The binder covered a largely helical surface of a TetR family transcriptional regulator from Amycolatopsis, where small nonpolar patches lay among charged side chains and short loops. The binder was a nanobody, numbered here sequentially along its chain. All structures and binding effects were inferred by computation, not observed.

Target sequence: MPEPVKGLRERKRLETHRALATTAVRLVAERGLDQVTVEDISAAAGVSPRTFFNYFASKEDAVVIAHADTAERTQRTIEKFLATPKEVSTPRAFVDALKEDFAQVDENREEWLGRMKAIQENATLHSRAVAMNHDTIAPMIEAIARRTGVDPKADLYPALVLSTLGGAVNAVLMLWYQHDGRMSALDLLDDAVELLLAGLPEPGGRAR

Starting binder: EVQLVESGGGLVQAGGSLRLSCVASGIDVESAWLAWYRQPPGNERDWVATISEYFILYADSVKGRFTVSRDNAKNTLYLQMNSLEPEDTATYYCWDIYGDIWGQGTLVTVSS

This is the structural model for those sequences.
Amino acid sequence: MPEPVKGLRERKRLETHRALATTAVRLVAERGLDQVTVEDISAAAGVSPRTFFNYFASKEDAVVIAHADTAERTQRTIEKFLATPKEVSTPRAFVDALKEDFAQVDENREEWLGRMKAIQENATLHSRAVAMNHDTIAPMIEAIARRTGVDPKADLYPALVLSTLGGAVNAVLMLWYQHDGRMSALDLLDDAVELLLAGLPEPGGRAR
Amino acid sequence: EVQLVESGGGLVQAGGSLRLSCVASGIDVESAWLAWYRQPPGNERDWVATISEYFILYADSVKGRFTVSRDNAKNTLYLQMNSLEPEDTATYYCWDIYGDIWGQGTLVTVSS
């Protein structure tokens, strides 16, 4: 489904956010986090430092926050997930709902390689990336709970599914990065969910 | 049977405020998973905000200006819209996400 049509002001906001984020990722990947300032990012993106701070609280946020419309993307993922036929398993339905957003990894390969490099090289950025997903947790846990008919405060399943799939996404991005983004991130995500659904069988087993 | 009826739309000047209501029947707004959407003239519907028993989530374009709330005794969902801009001009809908039931909408026009 195509993205909603947006007004001119909103399009300019999303474009400026993306330009700042892309610039921050490129400079940090090239020079290292400690060698890049907000002034450097602002100048390279053609804006003032004041404009930078309208979009990001820090240079670290500019590296780890890929999208200005995170709340809208969360809502869209939830809607796709809940609309998936009940015959599809819950972990598969959730992964399928993420695919539109996750496709950006393959589509913006150079940006994502730079972002992964920056995160891998800087523990501070890793911690910040984890923190930035905090507001998505409760909506996604509730979506899984609603789909499966359980109480999210009493049943382990919704939080367990979300945490496990989060770990799978991380593993996919790490392997994708290790191969210089030459594998399909979407294909790796499909492989990961199939392995989870199979119960994480030993690789190669006795049939290698 | 689930029904949702929006009201409170109208004409307002830029910078102004407006409160929309969505009266529900057939579900309890206290525990329901409800959303506000809006459809600008000639455009597709845009998500505005979602509320459930456990969370409230706002689109970034309205965060800080719009507030969702509920009155459980009246079984009514509200959208308080402050600092309105011409880009907020749209027909506003409430939606029962789980039941996939939409209201008929209420028109908000923000003049410059």
């Amino acid at each position: 489904m195509p993205e909603p049509v947006k007004g001119l002001r909103e399009r300019k906001r999303l474009e400026t956010h993306r330009a700042l984020a892309t610039t921050a990722v490129r400079l940090v990947a090239e020079r290292g986090l400690d060698q890049v300032t907000v002034e450097d990012i602002s100048a390279a993106a053609g804006v003032s430092p004041r404009t930078f701070f309208n979009y990001f609280a820090s240079k670290e946020d500019a590296v780890v926050i890929a999208h200005a419309d995170t709340a809208e993307r969360t809502q869209r993922t939830i809607e796709k997930f809940l609309a998936t036929p009940k015959e599809v398993s819950t972990p598969r339905a959730f992964v399928d709902a993420l695919k539109e957003d996750f496709a950006q990894v393959d589509e913006n390969r150079e940006e994502w390689l730079g972002r992964m490099k920056a995160i891998q090289e800087n523990a501070t950025l890793h911690s910040r990336a984890v923190a930035m997903n905090h507001d998505t947790i409760a909506p996604m846990i509730e979506a899984i709970a609603r789909r499966t008919g359980v109480d999210p405060k009493a049943d382990l399943y919704p939080a367990l599914v979300l945490s496990t799939l989060g770990g799978a996404v991380n593993a996919v991005l790490m392997l994708w990065y290790q191969h210089d983004g030459r594998m399909s991130a979407l294909d790796l995500l499909d492989d990961a969910v199939e392995l989870l659904l199979a119960g994480l069988p030993e690789p190669g087993g006795r049939a290698r | 049977e689930v029904q949702l009826v929006e009201s409170g739309g109208g004409l307002v000047q830029a910078g102004g405020s407006l409160r929309l209501s969505c009266v529900a029947s057939g579900i309890d707004v206290e525990s329901a998973w409800l959303a506000w959407y809006r459809q600008p003239p000639g455009n597709e519907r845009d998500w505005v905000a979602t509320i459930s028993e456990y969370f409230i989530l706002y689109a970034d374009s309205v965060k800080g200006r719009f507030t969702v709330s509920r009155d459980n005794a009246k079984n009514t969902l509200y959208l308080q819209m402050n600092s309105l801009e011409p880009e907020d001009t749209a027909t506003y809908y409430c939606w029962d996400i789980y039941g996939d039931i939409w209201g008929q909408g209420t028109l908000v026009t923000v003049s410059s």

The starting binder's CDR2 lay across the target's Ala71, Thr74, Pro139 and Glu142, while CDR1 and CDR3 reached Arg146. Each design was compared with the parent, the best binder up to that point.

The first design was S31D+A32S+I97F. The binder's Ser31 had hydrogen-bonded through its backbone to the target's Arg146, Ala32 had grazed that arginine, and Ile97 had brushed Gln75 and Leu82. The set was expected to weaken binding greatly. No reliable pose emerged, so the contacts offered no explanation.

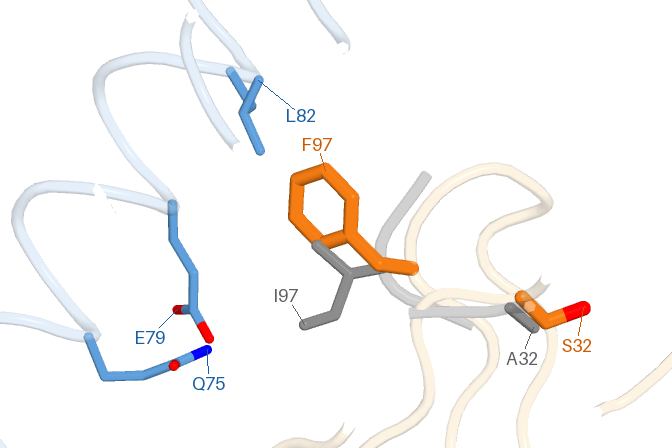
I97F and A32S near the target's Gln75, Glu79 and Leu82, with old side chains gray, new ones orange and target residues blue. Throughout, dashed lines are the polar contacts of just the one model drawn; only those that persist from model to model count as bonds in the text.

Y54L+F55L+L57I altered CDR2, where Tyr54 had rested against the target's Glu142, Pro152 and Lys153, Phe55 against Ala138, Pro139 and Glu142, and Leu57 against Ala71 and Thr74. With this variant, predicted binding fell far below the parent's. Its placement was uncertain. Aromatic rings may cover the target's prolines better than leucines do.

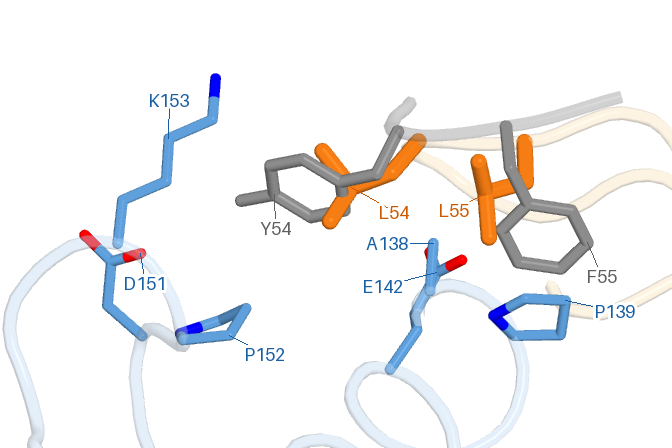
F55L and Y54L beside the target's Pro139, Glu142, Pro152 and Lys153.

In W33F+E53Q+F55L, the binder's Trp33 had spanned the target's Ile78, Leu82, Glu142, Ala143 and Arg146, Glu53 had skimmed Glu142, and Phe55 had covered the Pro139 patch. Taken together, the replacements appeared to disfavor predicted binding strongly. The complex could not be modelled confidently. F55L recurred here, but again not alone.

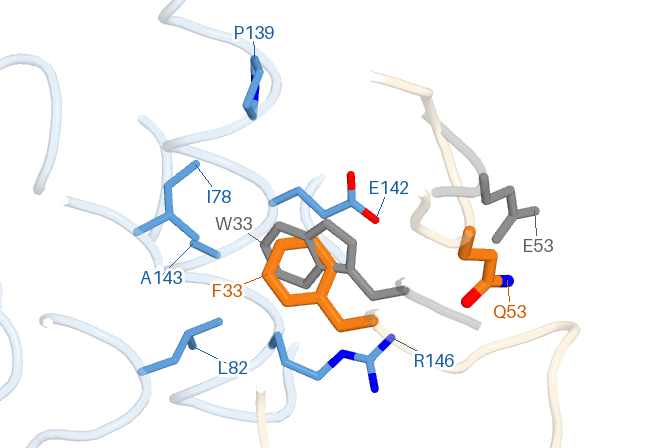
W33F and E53Q with the target's Ile78, Leu82, Glu142 and Arg146.

A32Y+F55R replaced the alanine at the edge of the target's Arg146 and the ring over Ala138, Pro139 and Glu142. The entry for this design was a large predicted regression. No dependable pose was found. Arginine could in principle pair with Glu142, but may have suited the nonpolar part of that patch poorly.

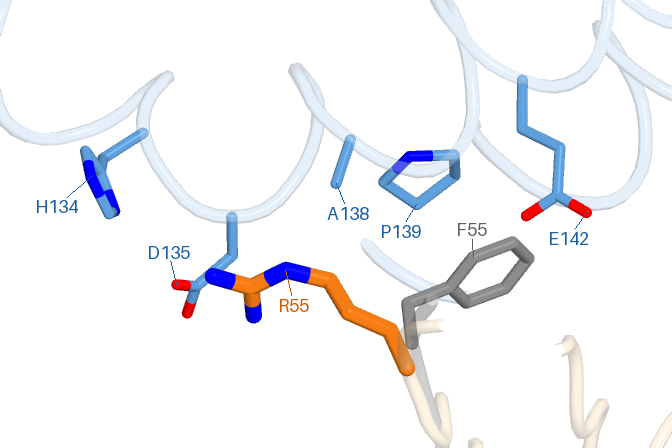
F55R, laid onto the parent's pose, near the target's Asp135, Pro139 and Glu142.

Y54E+I97V+Y98W changed the binder's tyrosine against Glu142, Pro152 and Lys153, its isoleucine near Gln75 and Leu82, and its tyrosine against Arg146. The combination was expected to weaken binding. The pose was unresolved, though a glutamate at 54 might have been repelled by the target's Glu142 and Asp151.

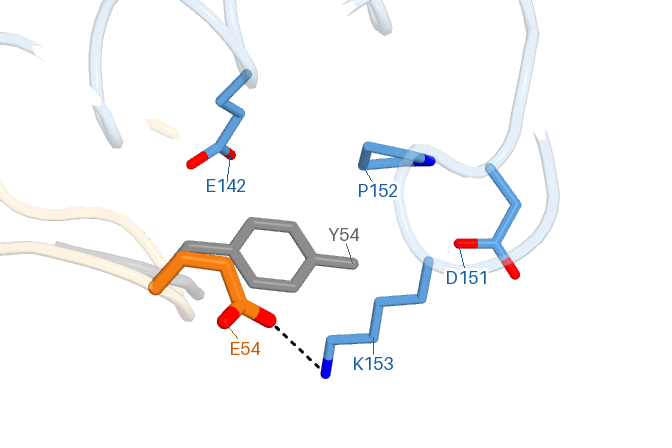
Y54E among the target's Glu142, Asp151, Pro152 and Lys153.

In L57T+W95Y+Y98W, the binder's Leu57 had leaned on the target's Ala71 and Thr74, Trp95 on Glu79, and Tyr98 on Arg146. Once this variant was considered, binding was expected to decrease relative to the parent. With no trustworthy pose, the cause stayed open.

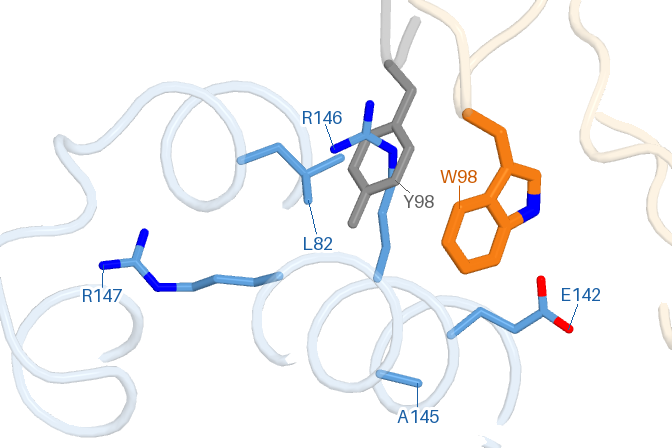
Y98W near the target's Leu82, Arg146 and Arg147.

S52G+F55Y removed the binder's Ser52 hydroxyl, at a residue that had hydrogen-bonded to the target's Glu142, and added one to the ring over Ala138, Pro139 and Glu142. As a pair, the replacements appeared to favor predicted binding, and both were carried forward. Tyr55 kept the ring's contacts. Gly52 hardly reached Glu142, but the backbone of the binder's Glu53 and Tyr54 now hydrogen-bonded to it. Trp33 lost touch with Glu142, and Glu53 brought a like charge close to it. Glycine may have let the loop settle around the carboxylate, though neither replacement was tested separately.

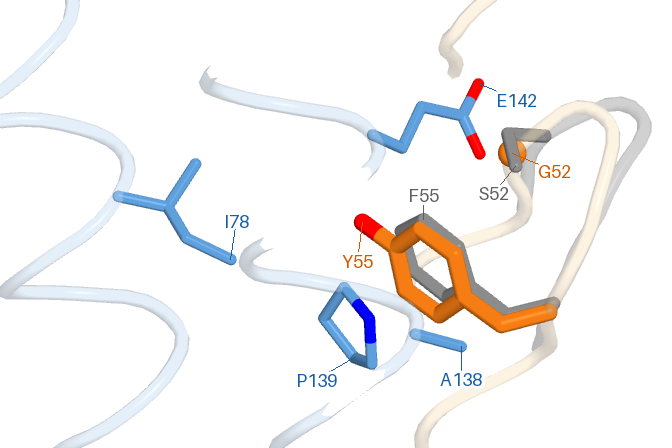
F55Y and S52G with the target's Ala138, Pro139 and Glu142.

Y55K+W95N+Y98N exchanged binder aromatics for polar residues. Tyr55 had covered the target's Pro139 patch, Trp95 had lain against Glu79, and Tyr98 by then only grazed Lys86 and Arg146. This was entered as a large predicted regression from the new parent. No convincing pose remained, perhaps because so much flat packing surface had gone.

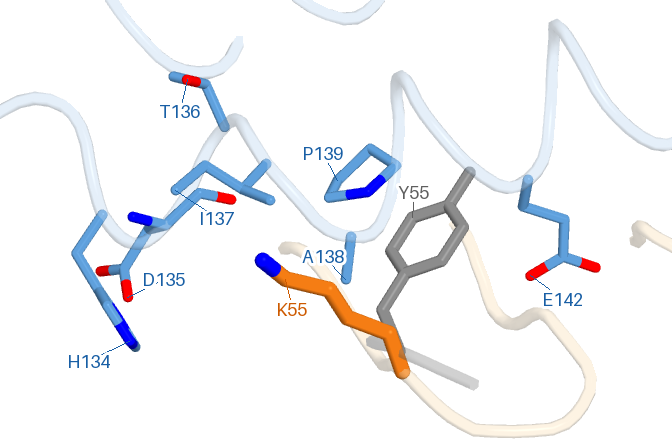
Y55K, laid onto the parent's pose, near the target's Ala138, Pro139 and Glu142.

In T50L+Y54V, the binder's Thr50 had hydrogen-bonded to the target's Gln75, while Tyr54 had bonded to Glu142 through its backbone and rested on Glu142, Pro152 and Lys153. The pair was expected to weaken binding severely. The binder could not be placed reliably. Leucine lacks threonine's hydroxyl and valine lacks tyrosine's reach, so either could have contributed.

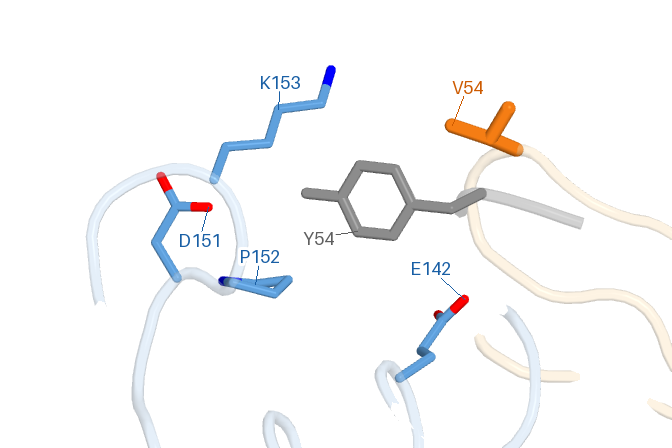
Y54V, laid onto the parent's pose, beside the target's Glu142, Pro152 and Lys153.

W33L shrank the CDR1 residue that had contacted the target's Ile78, Leu82, Ala143 and Arg146. With this variant, binding was expected to rise far above the parent's, and it became the parent. Leu33 retained only Arg146, but the binder's Tyr98 now settled against Leu82, and Glu53 no longer lay close to the like-charged Glu142. The tryptophan had probably been too bulky for its neighbors to seat well. Phenylalanine had shown no such benefit, although it came with other replacements.

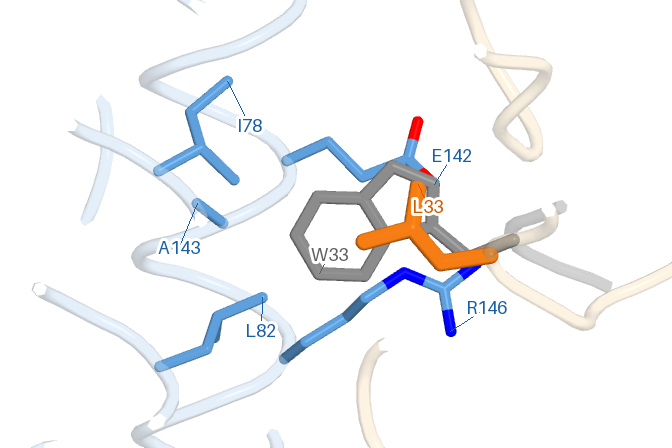
W33L facing the target's Ile78, Leu82, Ala143 and Arg146.

L33A+G52L+I97T altered the binder's leucine against Arg146, its glycine at the fringe of Glu142, and its isoleucine near Gln75 and Leu82. Taken as a set, these appeared to disfavor predicted binding heavily. The pose was indeterminate. Alanine may have been too short to reach the target's Arg146, or leucine may have crowded the loop at Glu142.

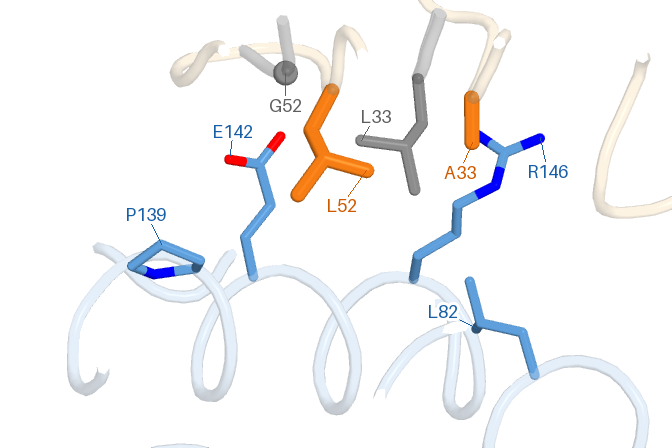
G52L and L33A near the target's Leu82, Glu142 and Arg146.

In G52Q+Y58W+Y98F, the binder's Gly52 and Tyr58 had made only glancing contact with the target's Glu142 and Ala71, respectively, while Tyr98 had rested on Leu82. The entry was a steep predicted decline from the parent. No firm pose resulted. As in the previous design, a large side chain at 52 was a plausible but unisolated cause.

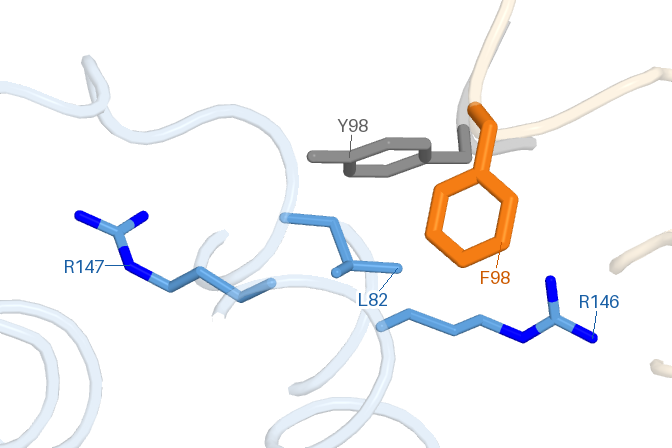
Y98F, laid onto the parent's pose, with the target's Leu82, Arg146 and Arg147.

L57F replaced the binder's leucine over the target's Ala71 and Thr74. It was expected to weaken binding greatly. Phe57 kept those contacts and extended to Asp135 and Pro139, so lost contact at this position did not explain the result. The rigid ring may have fitted awkwardly or shielded Asp135 from water.

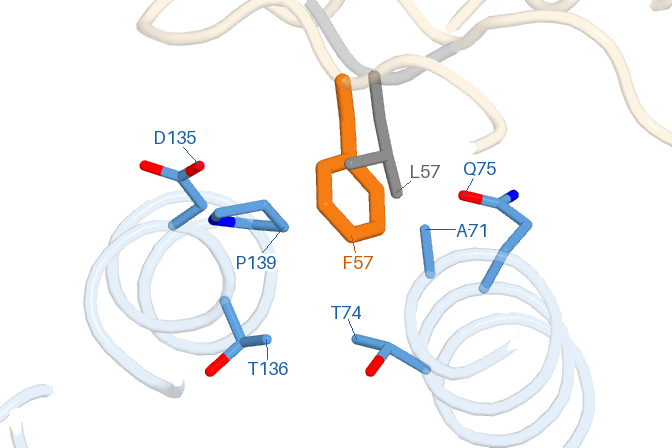
L57F among the target's Ala71, Thr74, Asp135 and Pro139.

Y54F+Y55H+L57E changed the CDR2 side chains that had covered the target's Pro152, Pro139 and Ala71 patches, respectively. Once this variant was considered, predicted binding dropped far below the parent's. The model gave no secure placement. Burying glutamate against Ala71 and Thr74 could have been costly, but the ring changes could not be excluded.

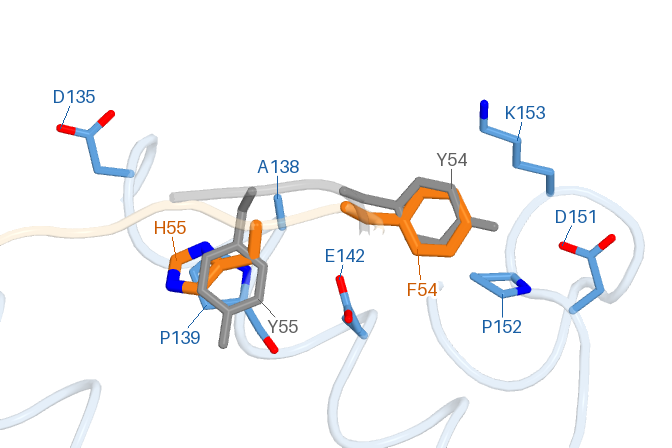
Y54F and Y55H, laid onto the parent's pose, near the target's Pro139, Glu142 and Pro152.

In S31K+L57M+Y58I, the binder's Ser31 had made its backbone bond to the target's Arg146, Leu57 had sat on Ala71 and Thr74, and Tyr58 had skimmed Ala71. Together the replacements appeared to favor predicted binding, and they were kept. Lys31 preserved the backbone bond, Ile58 remained peripheral, and Met57 added Gln75 to leucine's contacts. The binder's Asp60 newly met the target's Ala68 and Asp69 and hydrogen-bonded to the backbone of Thr70. Flexible methionine may have fitted where phenylalanine could not, though the credit belonged to the set.

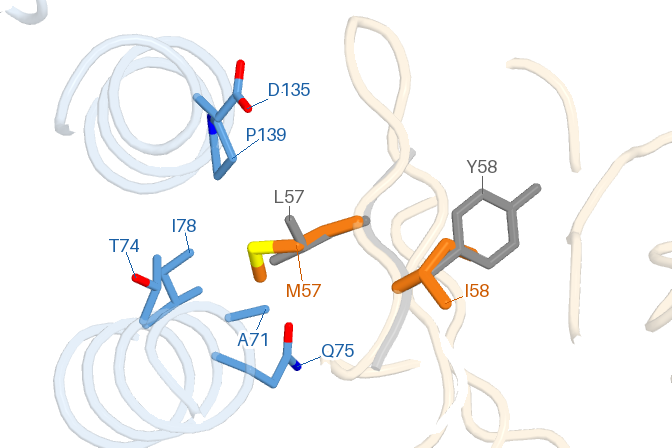
L57M and Y58I with the target's Ala71, Thr74 and Gln75.

That design, carrying S31K+W33L+S52G+F55Y+L57M+Y58I, was the best overall. It had a confidently modelled interface and was predicted to bind far better than the starting binder.

Final binder: EVQLVESGGGLVQAGGSLRLSCVASGIDVEKALLAWYRQPPGNERDWVATIGEYYIMIADSVKGRFTVSRDNAKNTLYLQMNSLEPEDTATYYCWDIYGDIWGQGTLVTVSS

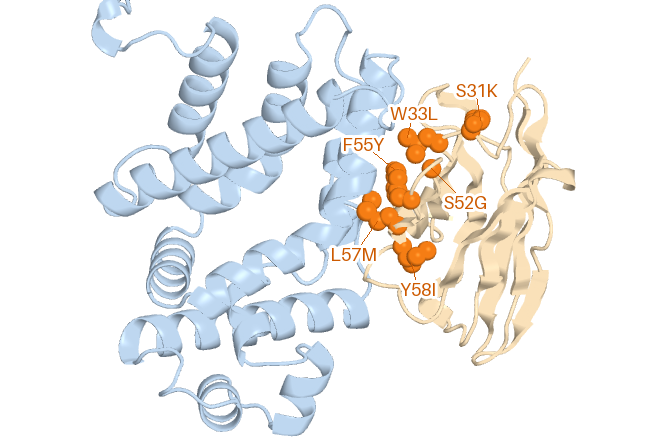
The final complex, with the target pale blue, the binder pale orange and side chains that differ from the start as orange spheres.

The predictions favored a CDR2 that offered the backbone of residues 53 and 54 to the target's Glu142, with glycine at 52, tyrosines at 54 and 55 over Pro152 and Pro139, and a flexible nonpolar residue at 57 over Ala71 and Thr74. The clearest single lesson was a medium aliphatic side chain at 33, against Arg146, which seemed to let Tyr98 reach Leu82. Position 31 contacted Arg146 through its backbone and accommodated lysine.

The favored design also kept polar anchors, most of them never varied: the binder's Tyr37 to Glu79, Thr50 to Gln75, Asp60 and Ser61 to the stretch from Thr70 to Glu72, and Glu85 to Arg9. Its Trp47 covered Ala71, Glu72 and Gln75, and Trp95 lay against Glu79.

The predictions argued most directly against tryptophan at 33 and phenylalanine at 57, showing that touching more of the target was no guarantee of improvement. Less certainly, because they came only in combinations, they disfavored bulk at 52, loss of the rings at 54, 55 or 95, and charged side chains at 54, 55 or 57.